# Designing a minibinder against a STAS/SEC14 domain-containing protein from Polyangium

Target sequence: MSTSTPRISGGDFTDWKMLGTHGYRIESTDIFHVRFAGSVDGSTIETFYDLQAAYAATIGRPISLLVDITKFGEFSTEGRKLSTALDPTGTIAATGIYGGTFRQQMVMNMLTRAGSLLRPWLPPLQFFAHEAEARAFLDACRAERNAREA

Starting binder: MTAFERRTIRVTDELFRLLREFKASGGSPELRAEIERVMREHEDVLDEYEELRFLINLIIAEVLQ

Structure prediction before any mutation:
Amino acid sequence: MSTSTPRISGGDFTDWKMLGTHGYRIESTDIFHVRFAGSVDGSTIETFYDLQAAYAATIGRPISLLVDITKFGEFSTEGRKLSTALDPTGTIAATGIYGGTFRQQMVMNMLTRAGSLLRPWLPPLQFFAHEAEARAFLDACRAERNAREA
Amino acid sequence: MTAFERRTIRVTDELFRLLREFKASGGSPELRAEIERVMREHEDVLDEYEELRFLINLIIAEVLQ
């Protein structure tokens, strides 16, 4: 039974499952919502990928990632390599990331745009200041995907 | 949002548009020169965001390979 009472200053993990200091939950039929809190290592990335892949297999289609980096620390070197290499099977349909400082938003935007340019087959990924914007982006991507597949 | 932050967004957008065209052209020398001109014109942005300078140079190198 997963604990429902993580203790991170500010306590935003009510009704969340925990992986270390990080929280995650399934929302609606296809949103995997992650809140990073602190540093993220390669084993954390691998476990999240396994959880995401298992859920995508359960619903029979790729999922949307909604990622909160408000309390994010940093990736380890191994975690950075894994985060840029994962999704060989099309598990992720789109990723919306939100939170963080303006500088973090800019750096993450630069990284994701470079990745998309060099690997154009990767699913859409964008960074936003606020959760509502990230959710609207995921909704728009879902609508586009549904129209293309109809 | 500050004027510098707005310019950072605009410069980043312009550089990635040029990089996309540069890749599509197979490494046009004219587009490379334009990318480098924008980088020099906005050297303060590149100094603040060294990650952007690194990524631009990485993309140029990979396209020309």
């Amino acid at each position: 039974m997963s604990t429902s009472t993580p203790r991170i200053s500010g306590g935003d993990f009510t009704d969340w499952k925990m992986l270390g200091t990080h929280g995650y939950r399934i929302e609606s039929t296809d949103i995997f919502h992650v809140r990073f809190a602190g540093s993220v290592d390669g084993s954390t990335i691998e476990t999240f990928y396994d959880l995401q892949a298992a859920y995508a297999a359960t619903i029979g289609r790729p999922i949307s990632l909604l990622v909160d980096i408000t309390k994010f620390g940093e990736f380890s070197t191994e975690g950075r390599k894994l985060s840029t290499a994962l999704d060989p099977t099309g598990t992720i349909a789109a990723t919306g990331i939100y939170g963080g400082t303006f500088r973090q938003q800019m750096v993450m935007n630069m990284l994701t745009r470079a990745g998309s340019l060099l690997r154009p087959w990767l699913p859409p990924l964008q960074f936003f200041a606020h959760e509502a914007e990230a959710r609207a982006f995921l909704d728009a991507c879902r609508a586009e995907r549904n129209a293309r597949e109809a | 949002m500050t004027a510098f932050e707005r310019r950072t967004i605009r410069v980043t957008d312009e550089l990635f548009r040029l990089l996309r065209e540069f890749k599509a052209s197979g490494g046009s020398p004219e587009l490379r020169a334009e990318i480098e001109r924008v980088m020099r014109e906005h050297e303060d942005v590149l100094d603040e965001y060294e990650e952007l300078r690194f990524l631009i140079n990485l993309i140029i190198a990979e396209v020309l390979q």

All structures and outcomes here are model predictions, untested by experiment.

## The central helical face

What do the binder edits Glu48Gln, Tyr49Lys and Glu51Lys do together? Predicted affinity falls sharply, and no reliable complex emerges. Originally, both glutamates form salt bridges with target Arg103, while Tyr49 lies against that arginine and target Met106, Val107 and Met110. Replacing acids and a ring with an amide and two positive charges probably repels Arg103 and sacrifices hydrophobic packing.

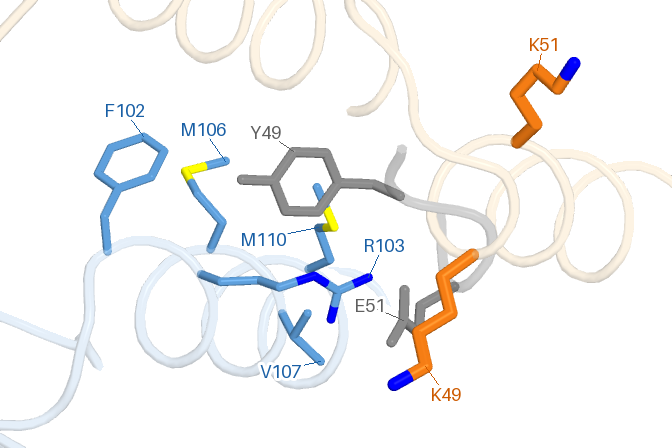
Tyr49Lys and Glu51Lys overlaid on the earlier pose near target Arg103 and Met110, with old side chains gray, new ones orange and target residues blue. Here and below, any dashes link polar atoms that lie close in one sampled model; the text counts only contacts that most of the models share.

Back on the starting baseline, what about Phe16Lys with Glu51Asp? The design is far less likely to bind, by the model, and its placement is uncertain. Phe16, on binder helix 1, covers target Met110, Arg113 and Ala114, a largely nonpolar patch ill suited to lysine. The shorter Asp51 might also miss target Arg103.

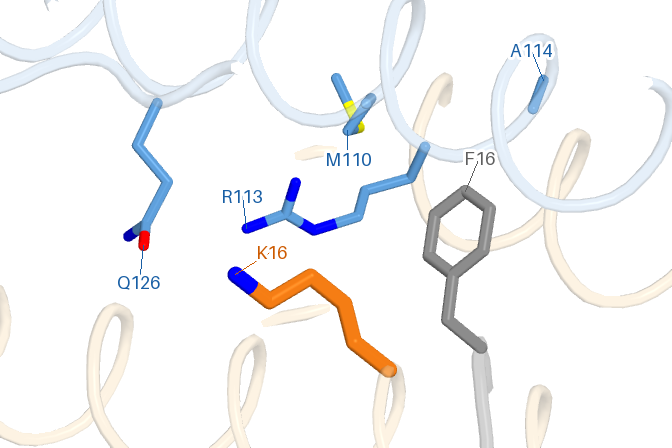
Phe16Lys beside target Met110, Arg113 and Ala114.

How do Arg20Lys, Glu48Gln and Leu55Glu fare? Predicted affinity is essentially unchanged, so the baseline stays. Lys20 still touches target Leu117. Gln48 loses the salt bridge to target Arg103 but keeps a backbone hydrogen bond. Glu55, on helix 4, gives up target Met110 while retaining Leu111 and Ala114. Neither that bridge nor the leucine appears essential.

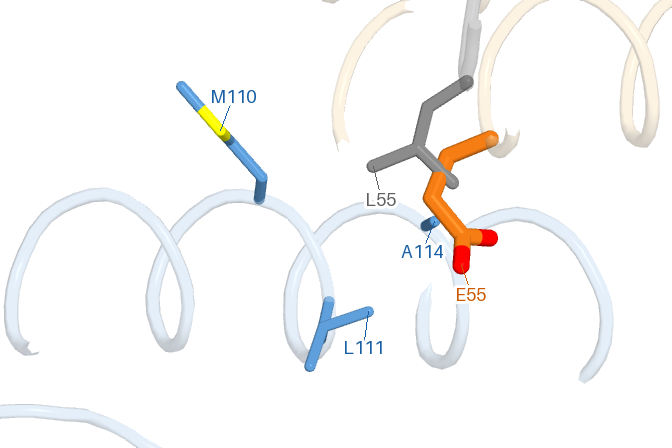
Leu55Glu beside target Met110, Leu111 and Ala114.

## Helix 4 and its surroundings

What follows from Arg7Glu, Glu50Ser and Glu51Thr? The modelled interaction gets stronger, and this step becomes the baseline. Thr51 trades the bridge with target Arg103 for a hydrogen bond to target Glu74, and packs against Leu111 as well as Val107. Its hydroxyl and methyl plausibly suit this mixed surface. Ser50 grazes target Arg80 and position 7 makes no lasting contact, though credit cannot be separated.

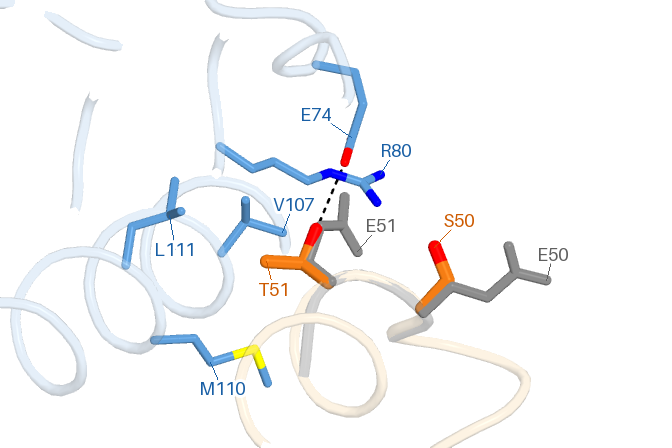
Glu51Thr and Glu50Ser near target Glu74, Arg80 and Val107, with the old binder overlaid on the new pose.

What if Leu19Glu, Ser50Asp and Phe54Met are added? The result is a much poorer predicted binder, without a dependable pose. In the baseline, Phe54 rests on target Thr77, Arg80 and Lys81, whereas Leu19 and Ser50 only brush the target. Losing the flat ring is a plausible cause.

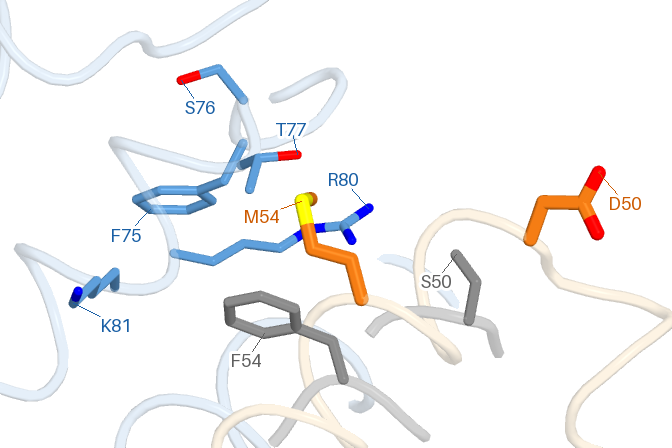
Phe54Met and Ser50Asp overlaid on the earlier pose near target Thr77, Arg80 and Lys81.

What happens when Phe54Met comes with Leu52Phe and Ile59Met instead? Predicted affinity falls. Phe52 and Met59 keep their predecessors' contacts with target Met110 and Ala114, respectively, but Met54 holds nothing steadily, again suggesting that the ring matters. Binder Arg20 also approaches the like-charged target Arg113.

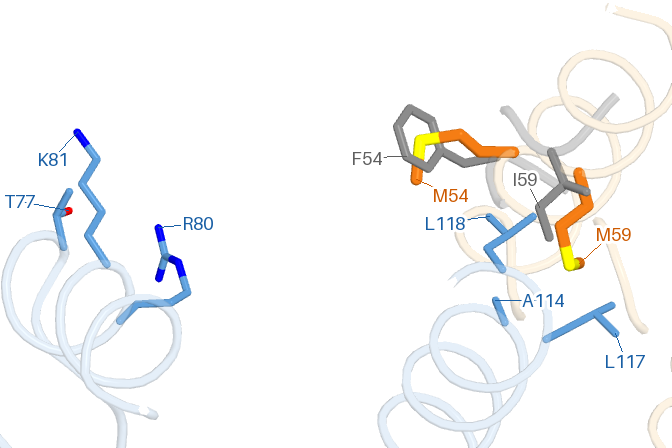
Ile59Met and Phe54Met near target Arg80, Lys81 and Ala114.

Consider Phe16Trp, Thr51Asn and Glu62Lys: what is their effect? They are expected to reduce affinity greatly, and the model cannot place the binder confidently. Tryptophan may crowd the site over target Met110, asparagine lacks threonine's methyl for target Val107, and lysine reverses the charge beside target Leu118. Any of these could contribute.

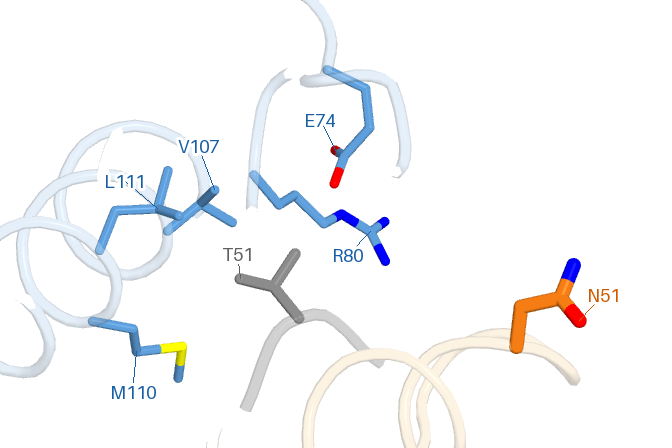
Thr51Asn overlaid on the earlier pose near target Glu74, Val107 and Leu111.

## The two ends of the interface

How does the baseline respond to Leu19Val, Glu48Gln and Tyr49Ile? The modelled interaction gets much weaker. Val19 packs on target Leu117, but Ile49, in the loop before helix 4, keeps only target Met110 of tyrosine's four partners, and the binder shifts. Gln48 again lacks the salt bridge. Since that loss was tolerated earlier, the missing ring is the likelier cause.

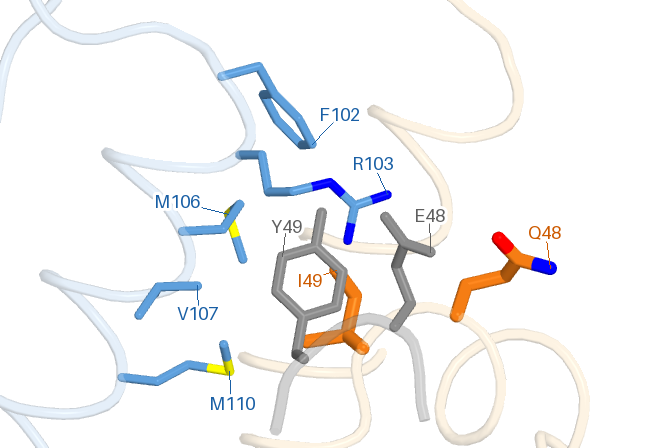
Tyr49Ile and Glu48Gln near target Arg103, Met106 and Met110.

What comes of Glu5Asp, Lys23Glu and Glu62Asp? Predicted affinity drops steeply. The shorter aspartates at 5 and 62 lose target Phe102 and Leu118, respectively, and the pose moves. Lys23 donates a hydrogen bond to the backbone of target Leu117, which a glutamate side chain cannot replace. Long charged residues may help through their carbon stems as well as their tips.

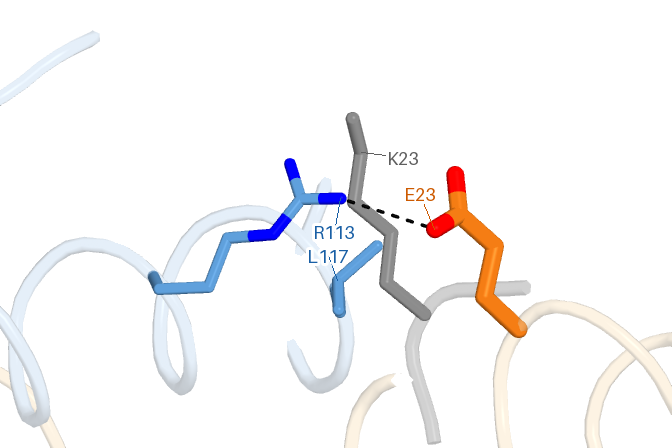
Lys23Glu near target Arg113 and Leu117, with the old binder overlaid on the new pose.

Where do Asp13Gln and Ile59Ala lead? To a far poorer predicted binder. Neutral Gln13 loses the salt bridge with target Arg113. Ala59 loses isoleucine's packing on target Ala114 and only skims Leu117 and Leu118. Either loss could explain the decline.

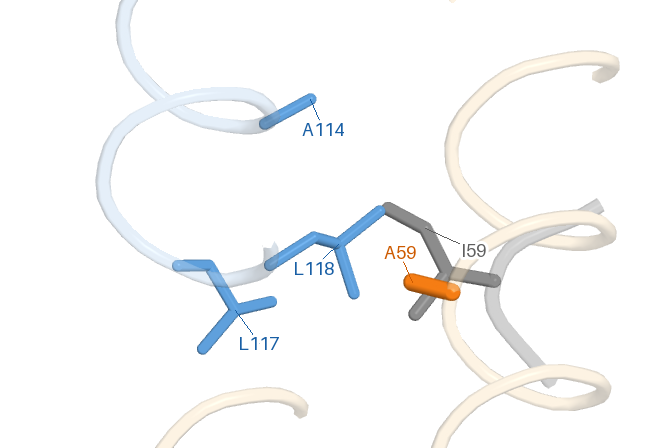
Ile59Ala beside target Ala114, Leu117 and Leu118.

## Packing along helices 1 and 4

What about Glu48Asp with Leu55Ala? This step is expected to enhance affinity and becomes the baseline. Asp48 preserves both links to target Arg103. Ala55 only grazes target Met110 and Ala114, where leucine packed, but binder Ser50 gains a hydrogen bond to target Arg80 and Thr51 reaches target Met110. The smaller side chain may let helix 4 settle more favorably.

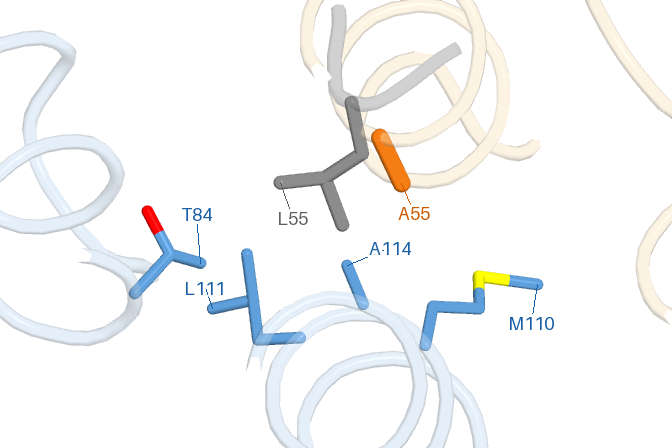
Leu55Ala beside target Met110, Leu111 and Ala114.

How do Phe54Leu and Glu62Lys affect this baseline? The model rates binding as much less likely. Lys62 still touches target Leu118, but Leu54 loses the ring's contacts with target Arg80, Lys81 and Leu111. The binder shifts and Ser50 loses its hydrogen bond. Leucine apparently cannot replace the ring, although the charge reversal may contribute.

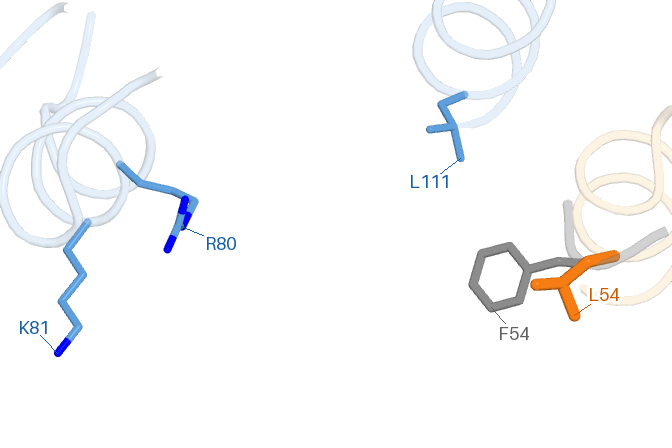
Phe54Leu beside target Arg80, Lys81 and Leu111.

What do Thr8Val and Asn57Asp bring? Predicted affinity rises, and both edits enter the baseline. Val8, on helix 1, keeps threonine's contact with target Phe102 and adds Met106. Swapping a hydroxyl for a methyl plausibly suits this oily patch. Position 57 has no steady partner before or after, so contacts reveal no role for it.

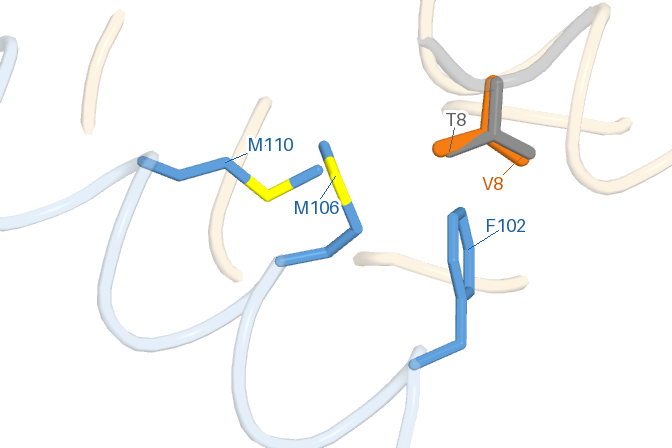
Thr8Val beside target Phe102 and Met106.

What if Asp48Glu and Thr51Glu restore the original glutamates? The modelled interaction is about as strong as before, and the baseline stands. Glu48 keeps both links to target Arg103. Thr51 by now hydrogen-bonds to target Arg80, and Glu51 forms a salt bridge there instead, retaining target Val107 and Leu111 but losing Met110. The gain and loss may cancel.

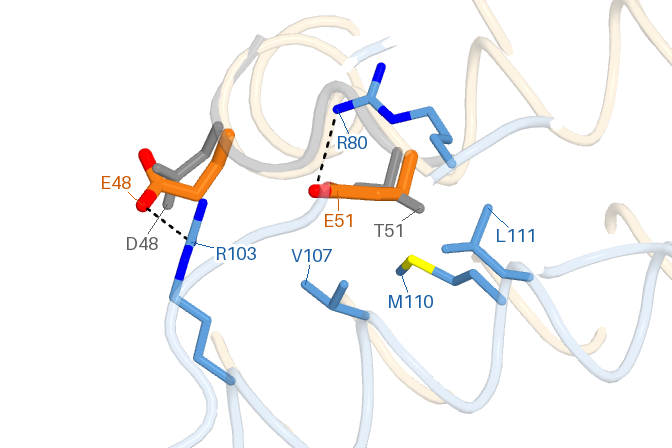
Thr51Glu and Asp48Glu near target Arg80, Arg103 and Val107.

## Helix 4 and the loop before it

What is the effect of Ser50Tyr and Ile59Trp? Predicted affinity falls heavily. Trp59 keeps isoleucine's contacts with target Ala114, Leu117 and Leu118 and adds a hydrogen bond to the Ala114 backbone. However, Tyr50 loses serine's bond to target Arg80, and binder Phe54 loses its packing. The added bulk may pry helix 4 away.

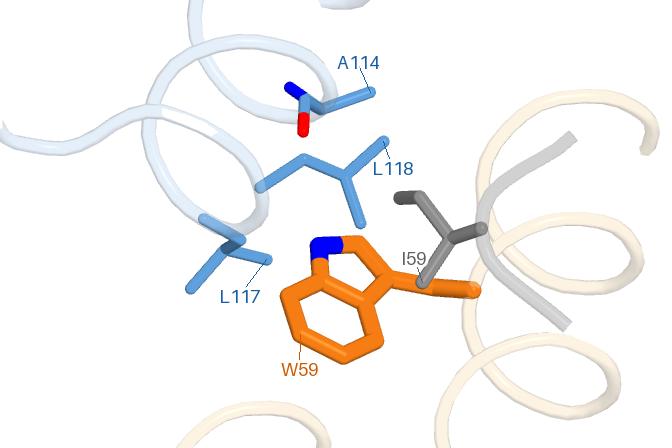
Ile59Trp beside target Ala114, Leu117 and Leu118.

How do Tyr49Trp and Ala55Phe compare with the baseline? They give a poorer predicted binder. Trp49 adds target Phe102 and Met106, and Phe55 reaches widely, including target Arg80, Thr84 and Leu111. Yet binder Thr51 and Phe54 both lose Leu111, and Thr51 also loses Val107. The larger rings seem to gain contacts at their neighbors' expense.

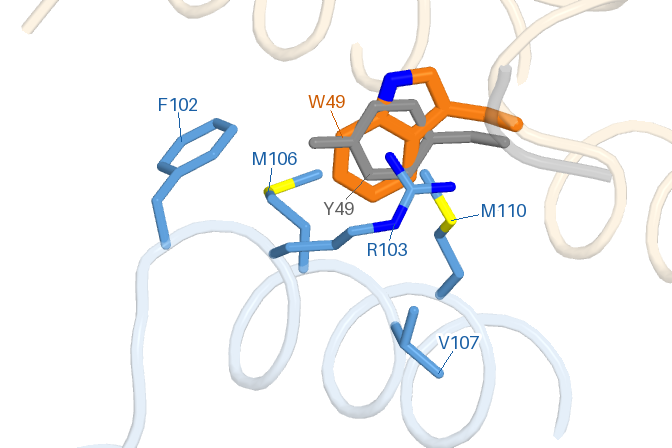
Tyr49Trp near target Phe102, Arg103, Met106 and Met110.

What results from Leu52Met and Leu58Tyr? The modelled interaction weakens greatly. Met52 touches target Met110 as leucine did. Tyr58 keeps target Leu118 but loses Thr84, and binder Ser50 loses its bond to target Arg80. Tyrosine may fit poorly where leucine spans both partners.

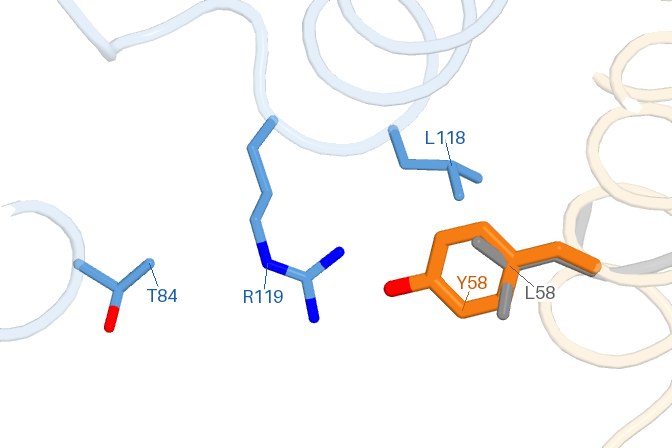
Leu58Tyr beside target Thr84 and Leu118.

## What the target wants

The best design carries Arg7Glu, Thr8Val, Glu48Asp, Glu50Ser, Glu51Thr, Leu55Ala and Asn57Asp. It is a far better predicted binder than the start, with a confidently modelled interface.

Final binder: MTAFEREVIRVTDELFRLLREFKASGGSPELRAEIERVMREHEDVLDDYSTLRFAIDLIIAEVLQ

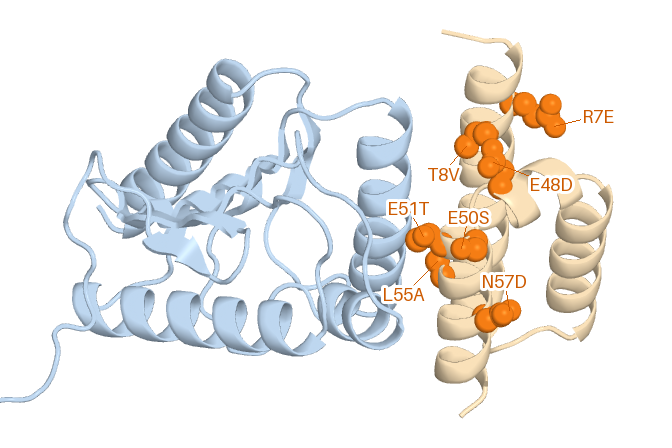
The final complex, with the target pale blue, the binder pale orange and changed side chains as orange spheres.

The predictions favor hydrophobic coverage of the target's helical face, edged with polar contacts. On binder helix 1, that means valine at 8 against target Phe102 and Met106, phenylalanine at 16 over Met110 and Ala114, aspartate at 13 for Arg113, and lysine at 23 for the Leu117 backbone. Around target Arg103, they favor tyrosine at 49 and either acid at 48, although glutamine there can be tolerated.

On helix 4, they favor serine at 50, threonine or glutamate at 51 and phenylalanine at 54, all facing target Arg80. Position 55 does well with alanine, while leucines at 52 and 58 and isoleucine at 59 cover target Met110, Thr84 and the Ala114 to Leu118 stretch.

Because edits came in groups, individual preferences remain inferences. The predictions argue against removing the rings at 16, 49 and 54, placing lysines near target Arg103, shortening the glutamates at 5 and 62, and adding large aromatics that disturb neighboring contacts.